Researcher: A phenylalanine sits in a loop of our target, precorrin-2 dehydrogenase from Veillonella, within reach of a nanobody's CDR3.

The target is: MITMALRLAGKRCVVIGGGPVAARRIALFLAEQAKITVVSPRVTPEIEALANSGQIIWHPQPYSETVDLEADFVLLATSDSQLNEQVAQRARSFGALVNRADNRDDCDFTFPASVDIGDLQFAIFTGRVSPRLSRLMKQDLLKRYKPVADILPAFKKLRREVRQLLPTPAERETFWQTYLGEEQLAMIIDGKWKRVEEILNNAISSIRIKP

The starting nanobody is: DVQLVESGGGLVQAGGSLRVSCAASGRTFSIALMGWFRQAPGKEREFVAAIIFRSGTTYYADSVKGRFTISRDSAKNTVYLQMNSLKPEDTAVYYCAALIGDYDYDDSRRRPLFYWGQGTQVTVSS

Here is the predicted structure of the unmutated complex.
Amino acid sequence: MITMALRLAGKRCVVIGGGPVAARRIALFLAEQAKITVVSPRVTPEIEALANSGQIIWHPQPYSETVDLEADFVLLATSDSQLNEQVAQRARSFGALVNRADNRDDCDFTFPASVDIGDLQFAIFTGRVSPRLSRLMKQDLLKRYKPVADILPAFKKLRREVRQLLPTPAERETFWQTYLGEEQLAMIIDGKWKRVEEILNNAISSIRIKP
Amino acid sequence: DVQLVESGGGLVQAGGSLRVSCAASGRTFSIALMGWFRQAPGKEREFVAAIIFRSGTTYYADSVKGRFTISRDSAKNTVYLQMNSLKPEDTAVYYCAALIGDYDYDDSRRRPLFYWGQGTQVTVSS
């Protein structure tokens, strides 16, 4: 599998099933503003509350072949593996990407462990060997890289300035290799962004003088 | 686990304003959405407002649109509900809720999806 970041705002997602597994998948897609429709005769109270608030659409019916599966994503979270397999085949015929909660080998995409720190995101395939180790790795990444996340807005401004001054990708790559190496990253992690920022601003000023 | 602590409830006269807040503590790095529900005596718990933590996108029940404003402070894992032009029918216990969006392959199936606060009483007198 390849690791990807997807924009889900406005993308249509159909969820078959309304149990706790469905609810967890819904939470992930809702956080990215996907358009979610749930098909299930019964749902968890949390899914019902989301539907009553207009954040998702709930069709309180069992799956049938009349269900509209024309969507970008279809999530299959019923306890009936034969149903999940049938719906997966039908969903793919409409061009949907399928995730089956009951069969990892029949998924077009999966949900890695993730750490979100402002605009900084990590996707981690931690496996199922040790949930505690996975949790410790997430906590370590959060602690270590929070200072980096905090300075990303300032860095975005500097990146735009460099792009304006150095029109070719090769020139920009050389600039960043010169002024943003392992030492500068270590300084940012250690809370010394202001020193790194000064070096970058001085380097930018030197470019403007030498055109 | 996540714990939610509400504050700022109380008694207010009709037409008045009140601000309630909810601070999340514990394992908060996976909060997708926070919001408010309320329950009046003899009625079922109903949705009031929600905010998607990452984007700041807000949702409101029709009954509170234009009067209530939800906001968040992501650094403090805190959500606020500013309630203006209060009516006696707004009298309820207000519950903070947090929706967790963390997906750990096997471990996430055992955690609650929603975490709830203890509730704070809001009373609007005529």

Modeller: That is target F111, with each chain numbered sequentially. All structures and outcomes here are model predictions, untested by experiment. Substitutions are always in the binder, and each trial is compared with the parent, the best design so far.

Researcher: What about Y105W/P112I in CDR3? Y105 packs and hydrogen-bonds with target R104 and R128, while binder P112 grazes target R24.

Modeller: The pair is predicted to be severely damaging, and no reliable binding pose emerges. Tryptophan may fit poorly, or the loop may need proline's rigidity.

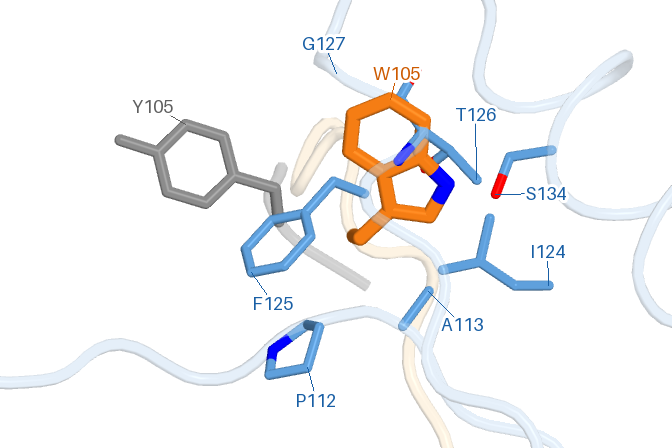
Y105W is overlaid on the parent's pose near target P112, A113 and I124, with the old side chain gray, the new one orange and target residues blue. Only one of the repeated predictions is pictured each time, with dashes for its possible hydrogen bonds; the text goes by what most predictions agree on, which may be fewer bonds.

Researcher: And D106Y/R111K? D106 rests against target R128, and binder R111 makes a backbone hydrogen bond to target R24.

Modeller: This is predicted to be neutral, so the parent stays. Y106 hydrogen-bonds to target R128 and packs against it and P131, without evident gain. K111 keeps the backbone bond, which needs no particular side chain.

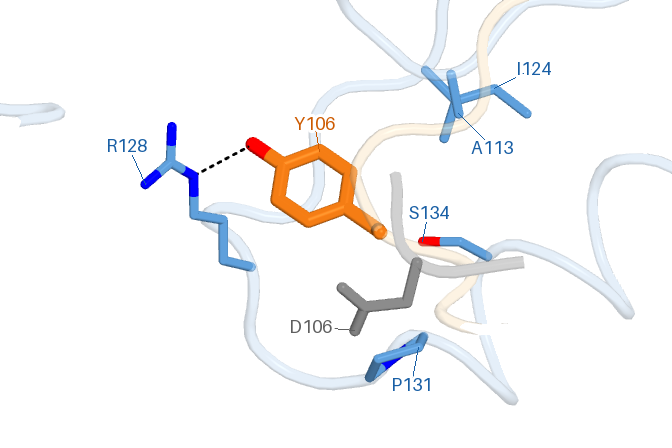
D106Y is shown in the new pose near target R128 and P131.

Researcher: T57 in CDR2 hydrogen-bonds to target Q33, and L113 in CDR3 lies against target A23 and R24. What does T57N/L113N do?

Modeller: It is predicted to be harmful, leaving the pose uncertain. Asparagine may be too polar to replace leucine against that helix, though the loss of threonine could also matter.

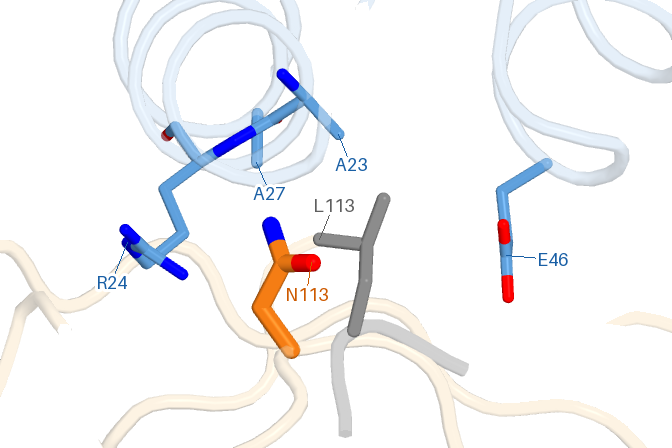
L113N is shown with target A23, R24, A27 and E46.

Researcher: Take L99N/Y103F in CDR3. L99 covers target A27, while Y103 packs against target R25, L28 and F111 and hydrogen-bonds to R25.

Modeller: These are predicted to be strongly deleterious, with no dependable pose. One puts an amide on a nonpolar contact and the other removes a hydroxyl; this trial cannot separate them.

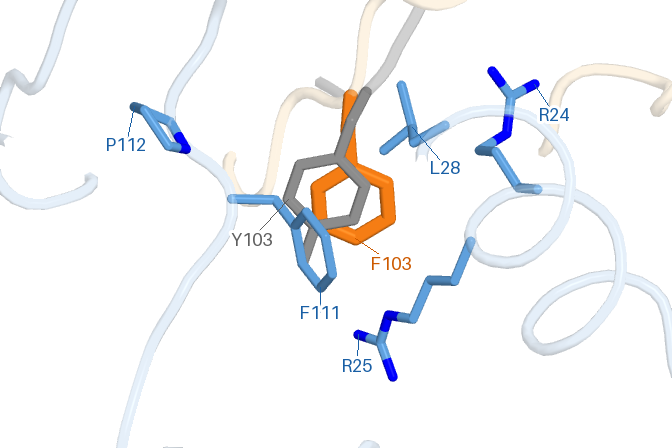
Y103F is shown with target R25, L28 and F111.

Researcher: What of R109Y/R111Y? R109 only brushes target R24, to which binder R111 bonds through the backbone.

Modeller: Both together are predicted to be tolerated, and the parent stands. Y109 finds no lasting contact, and Y111 preserves the backbone bond. Neither arginine side chain seems essential.

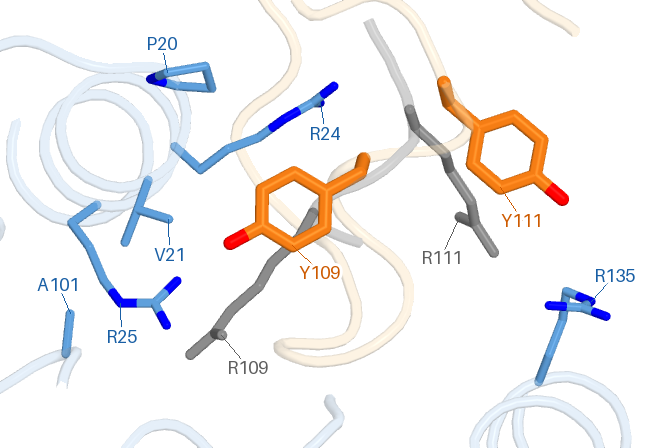
R109Y/R111Y is shown near target R24, R25 and R135.

Researcher: Now F53W/Y103F. F53 in CDR2 has no stable target contact, and Y103 touches target R25, L28 and F111.

Modeller: The combination is predicted to be harmless, and is not kept. W53 stays off the target, while F103 loses R25 but retains L28 and F111. The hydroxyl looks dispensable, which points to L99N in the earlier collapse.

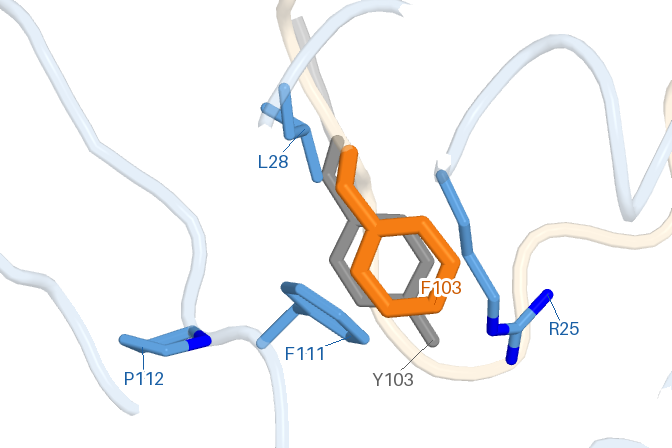
Y103F is shown beside target R25, L28, F111 and P112.

Researcher: How about S55A/Y103N? S55 in CDR2 skims target Q33, and Y103 occupies the same spot by target R25, L28 and F111.

Modeller: This is predicted to be beneficial and becomes the parent. A55 packs against Q33. N103 still bonds to R25 and touches L28 and F111, and it adds hydrogen bonds to the backbone of target F111 and P112. Binder R54 also gains a bond to the backbone of target G118. A short amide plausibly suits exposed loop backbone, although either substitution could contribute.

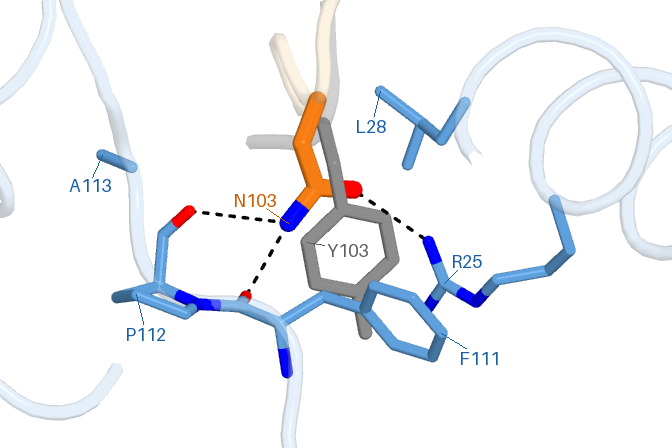
Y103N is shown with target R25, L28, F111 and P112.

Researcher: R54 has that bond plus a salt bridge to target E32, and F114 in CDR3 leans on target E46. What follows from R54K/F114M?

Modeller: The pair is predicted to be advantageous and is carried forward. K54 keeps the salt bridge but loses G118, and M114 hardly reaches E46. The contacts do not explain the gain.

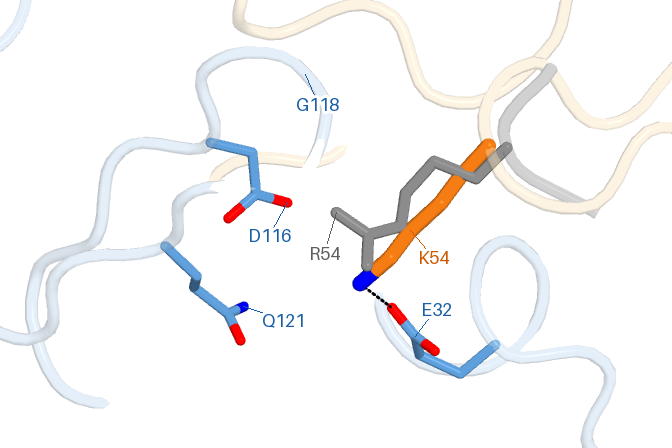
R54K is shown with target E32, D116 and G118.

Researcher: Consider Y59L/Y105S. Y59 in CDR2 rests on target Q55, and Y105 on target R128.

Modeller: The change is predicted to be neutral, leaving the parent in place. L59 shifts to target G54, S105 lightly touches target F111, P112 and A113, and binder M114 picks up target A49. Neither aromatic ring appears necessary.

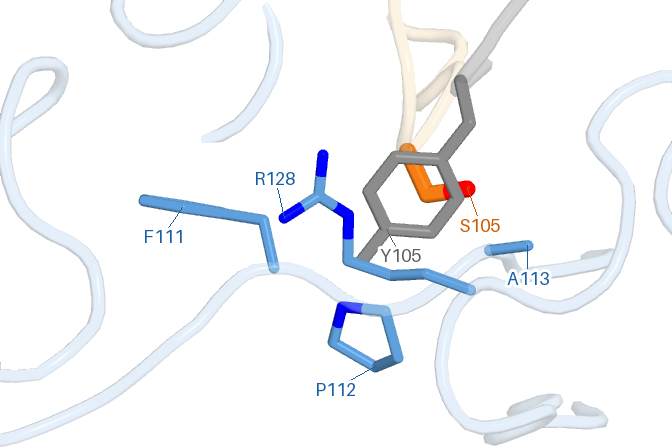
Y105S is shown with target F111, P112, A113 and R128.

Researcher: And F29Y/M114E? F29 in CDR1 packs against target V115 and L142, while M114 grazes target E46.

Modeller: That is predicted to be damaging. Y29 keeps only L142, and E114 presses against E46. Repulsion between the two carboxylates is a likely cost.

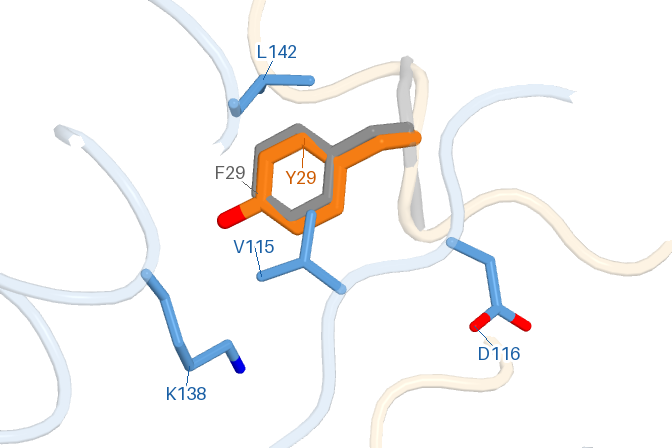
F29Y is shown with target V115, K138 and L142.

Researcher: L33 in CDR1 meets target L30, and A50 in CDR2 just reaches target Q55. How does L33S/A50Q fare?

Modeller: It is predicted to be deleterious. Q50 gains a hydrogen bond to Q55, but S33 loses touch with the target. An exposed polar bond may not repay the lost leucine packing, or glutamine may crowd its surroundings.

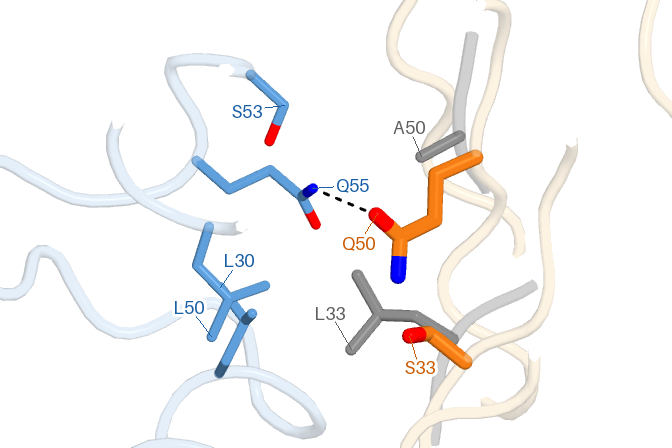
L33S/A50Q is shown with target L30, L50, S53 and Q55.

Researcher: What about F29Y/D106Y? F29 sits on target V115 and L142, and in this parent D106 forms a salt bridge with target R135.

Modeller: These are predicted to be tolerated, with no change of parent. Y29 again keeps L142, and Y106 trades the salt bridge for packing on target P131. Since tyrosine can be accommodated at 29, M114E becomes the likelier cause of the earlier loss.

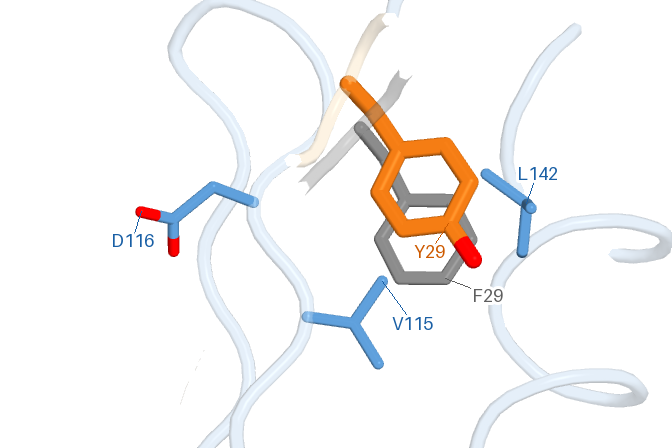
F29Y is shown beside target V115, D116 and L142.

Researcher: Then R110Y/L113I in CDR3? R110 has no persistent target partner, and L113 packs against target A23, R24 and E46.

Modeller: The pair is predicted to be harmless but is not adopted. Y110 remains unengaged, and I113 keeps all those neighbours. Taken with the asparagine variant, this suggests that hydrophobic character matters more than exact branching at 113.

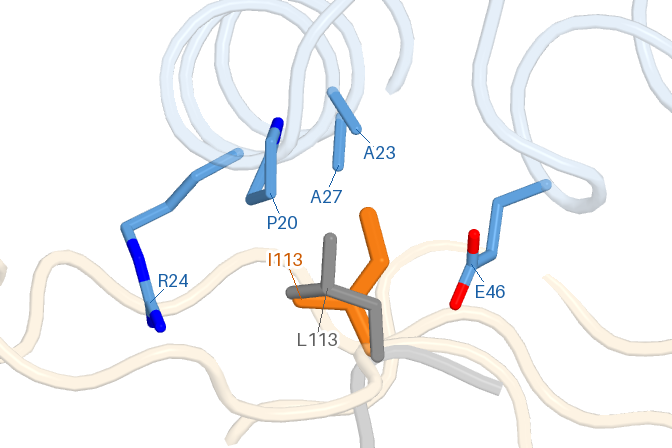
L113I is shown with target A23, R24 and E46.

Researcher: In CDR3, I100 brushes target A27 and S108 has no regular contact in this parent. What does I100L/S108D give?

Modeller: It is predicted to be neutral, so the parent remains. L100 is just as peripheral. D108 packs and forms a salt bridge with target R24, while binder L113 loses target E46. The cost of stripping water from the charges may offset the new pairing.

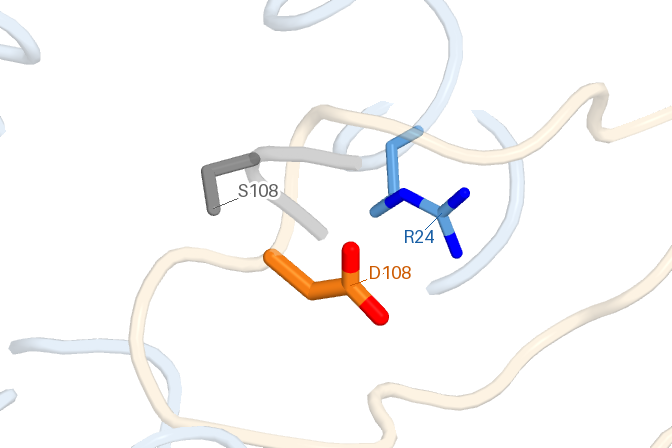
S108D is shown in the new pose with target R24.

Researcher: And F53W/G101A? F53 makes no steady contact, and G101 in CDR3 only skims target A27 and L28.

Modeller: This is predicted to be helpful and gives a new parent. A101 packs against both, while W53 still has no stable partner. Binder K54 adds a salt bridge to target D116, and binder I52 leaves target A31. The methyl group probably fills a small gap and may stiffen the loop, but an indirect effect of tryptophan is possible.

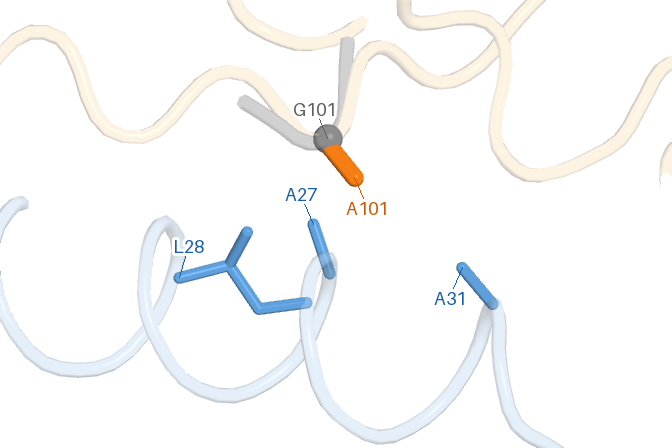
G101A is shown with target A27, L28 and A31.

Researcher: What happens with I52F/D104T? I52 in CDR2 rests on target Q33, and D104 in CDR3 lightly touches target R135 and K138.

Modeller: They are predicted to be tolerated and are not kept. F52 reaches target L30 as well as Q33, and T104 hydrogen-bonds to K138, but binder K54 loses target D116. The gains and the loss may cancel.

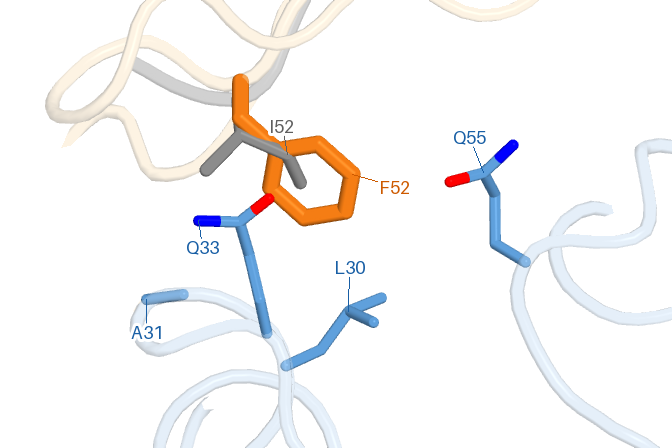
I52F is shown with target L30, A31 and Q33.

Researcher: How about D102M/P112I? D102 in CDR3 forms a salt bridge with target K138, and binder P112 has no lasting target contact.

Modeller: The result is predicted to be severely harmful, with no trustworthy pose. Methionine cannot replace the charge pairing. P112I also appeared in another large loss, so proline may shape the loop, though neither substitution is seen alone.

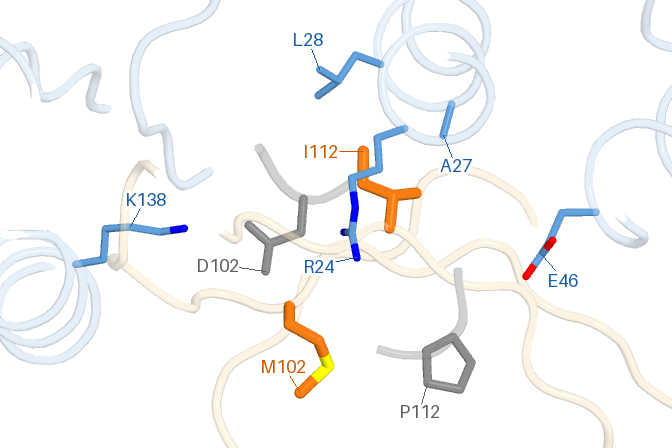
D102M/P112I is overlaid on the parent's pose near target R24, L28 and K138.

Researcher: Which design comes out best overall?

Modeller: The one carrying F53W/R54K/S55A/G101A/Y103N/F114M. It is predicted to be far superior to the start, with a confidently modelled interface.

Its sequence is: DVQLVESGGGLVQAGGSLRVSCAASGRTFSIALMGWFRQAPGKEREFVAAIIWKAGTTYYADSVKGRFTISRDSAKNTVYLQMNSLKPEDTAVYYCAALIADNDYDDSRRRPLMYWGQGTQVTVSS

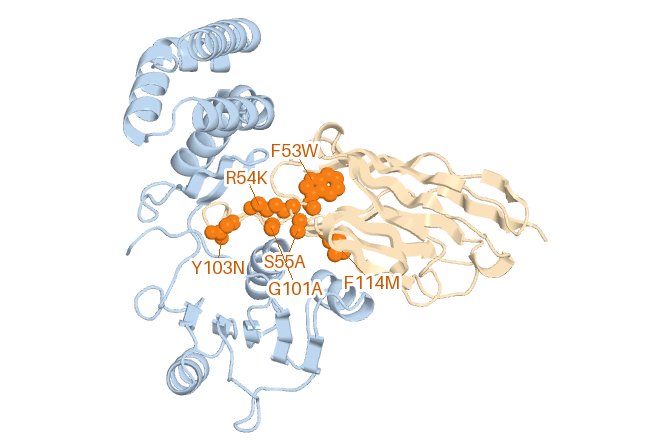
The final complex is shown with the target pale blue, the binder pale orange and the substituted side chains as orange spheres.

Researcher: So what does this target want from a binder?

Modeller: The predictions favor nonpolar cover for the helix spanning target A23 to A31: leucine at binder 33 and 99, alanine at 101, and leucine or isoleucine at 113. They favor asparagine at binder 103, bonding to the backbone of target F111 and P112, and an aromatic at binder 29 against target L142.

Around that core, binder K54 pairs with target E32 and D116, binder D102 with target K138, and binder D107 with target R135. Binder T57 hydrogen-bonds to target Q33, and binder 111 holds target R24 through the backbone, accepting varied side chains.

Because substitutions come in pairs, the cautions are inferences: avoid polar residues at binder 33, 99 and 113, an acid at 114 beside target E46, and the loss of binder D102 or P112. Extra peripheral contacts do not reliably improve predicted binding.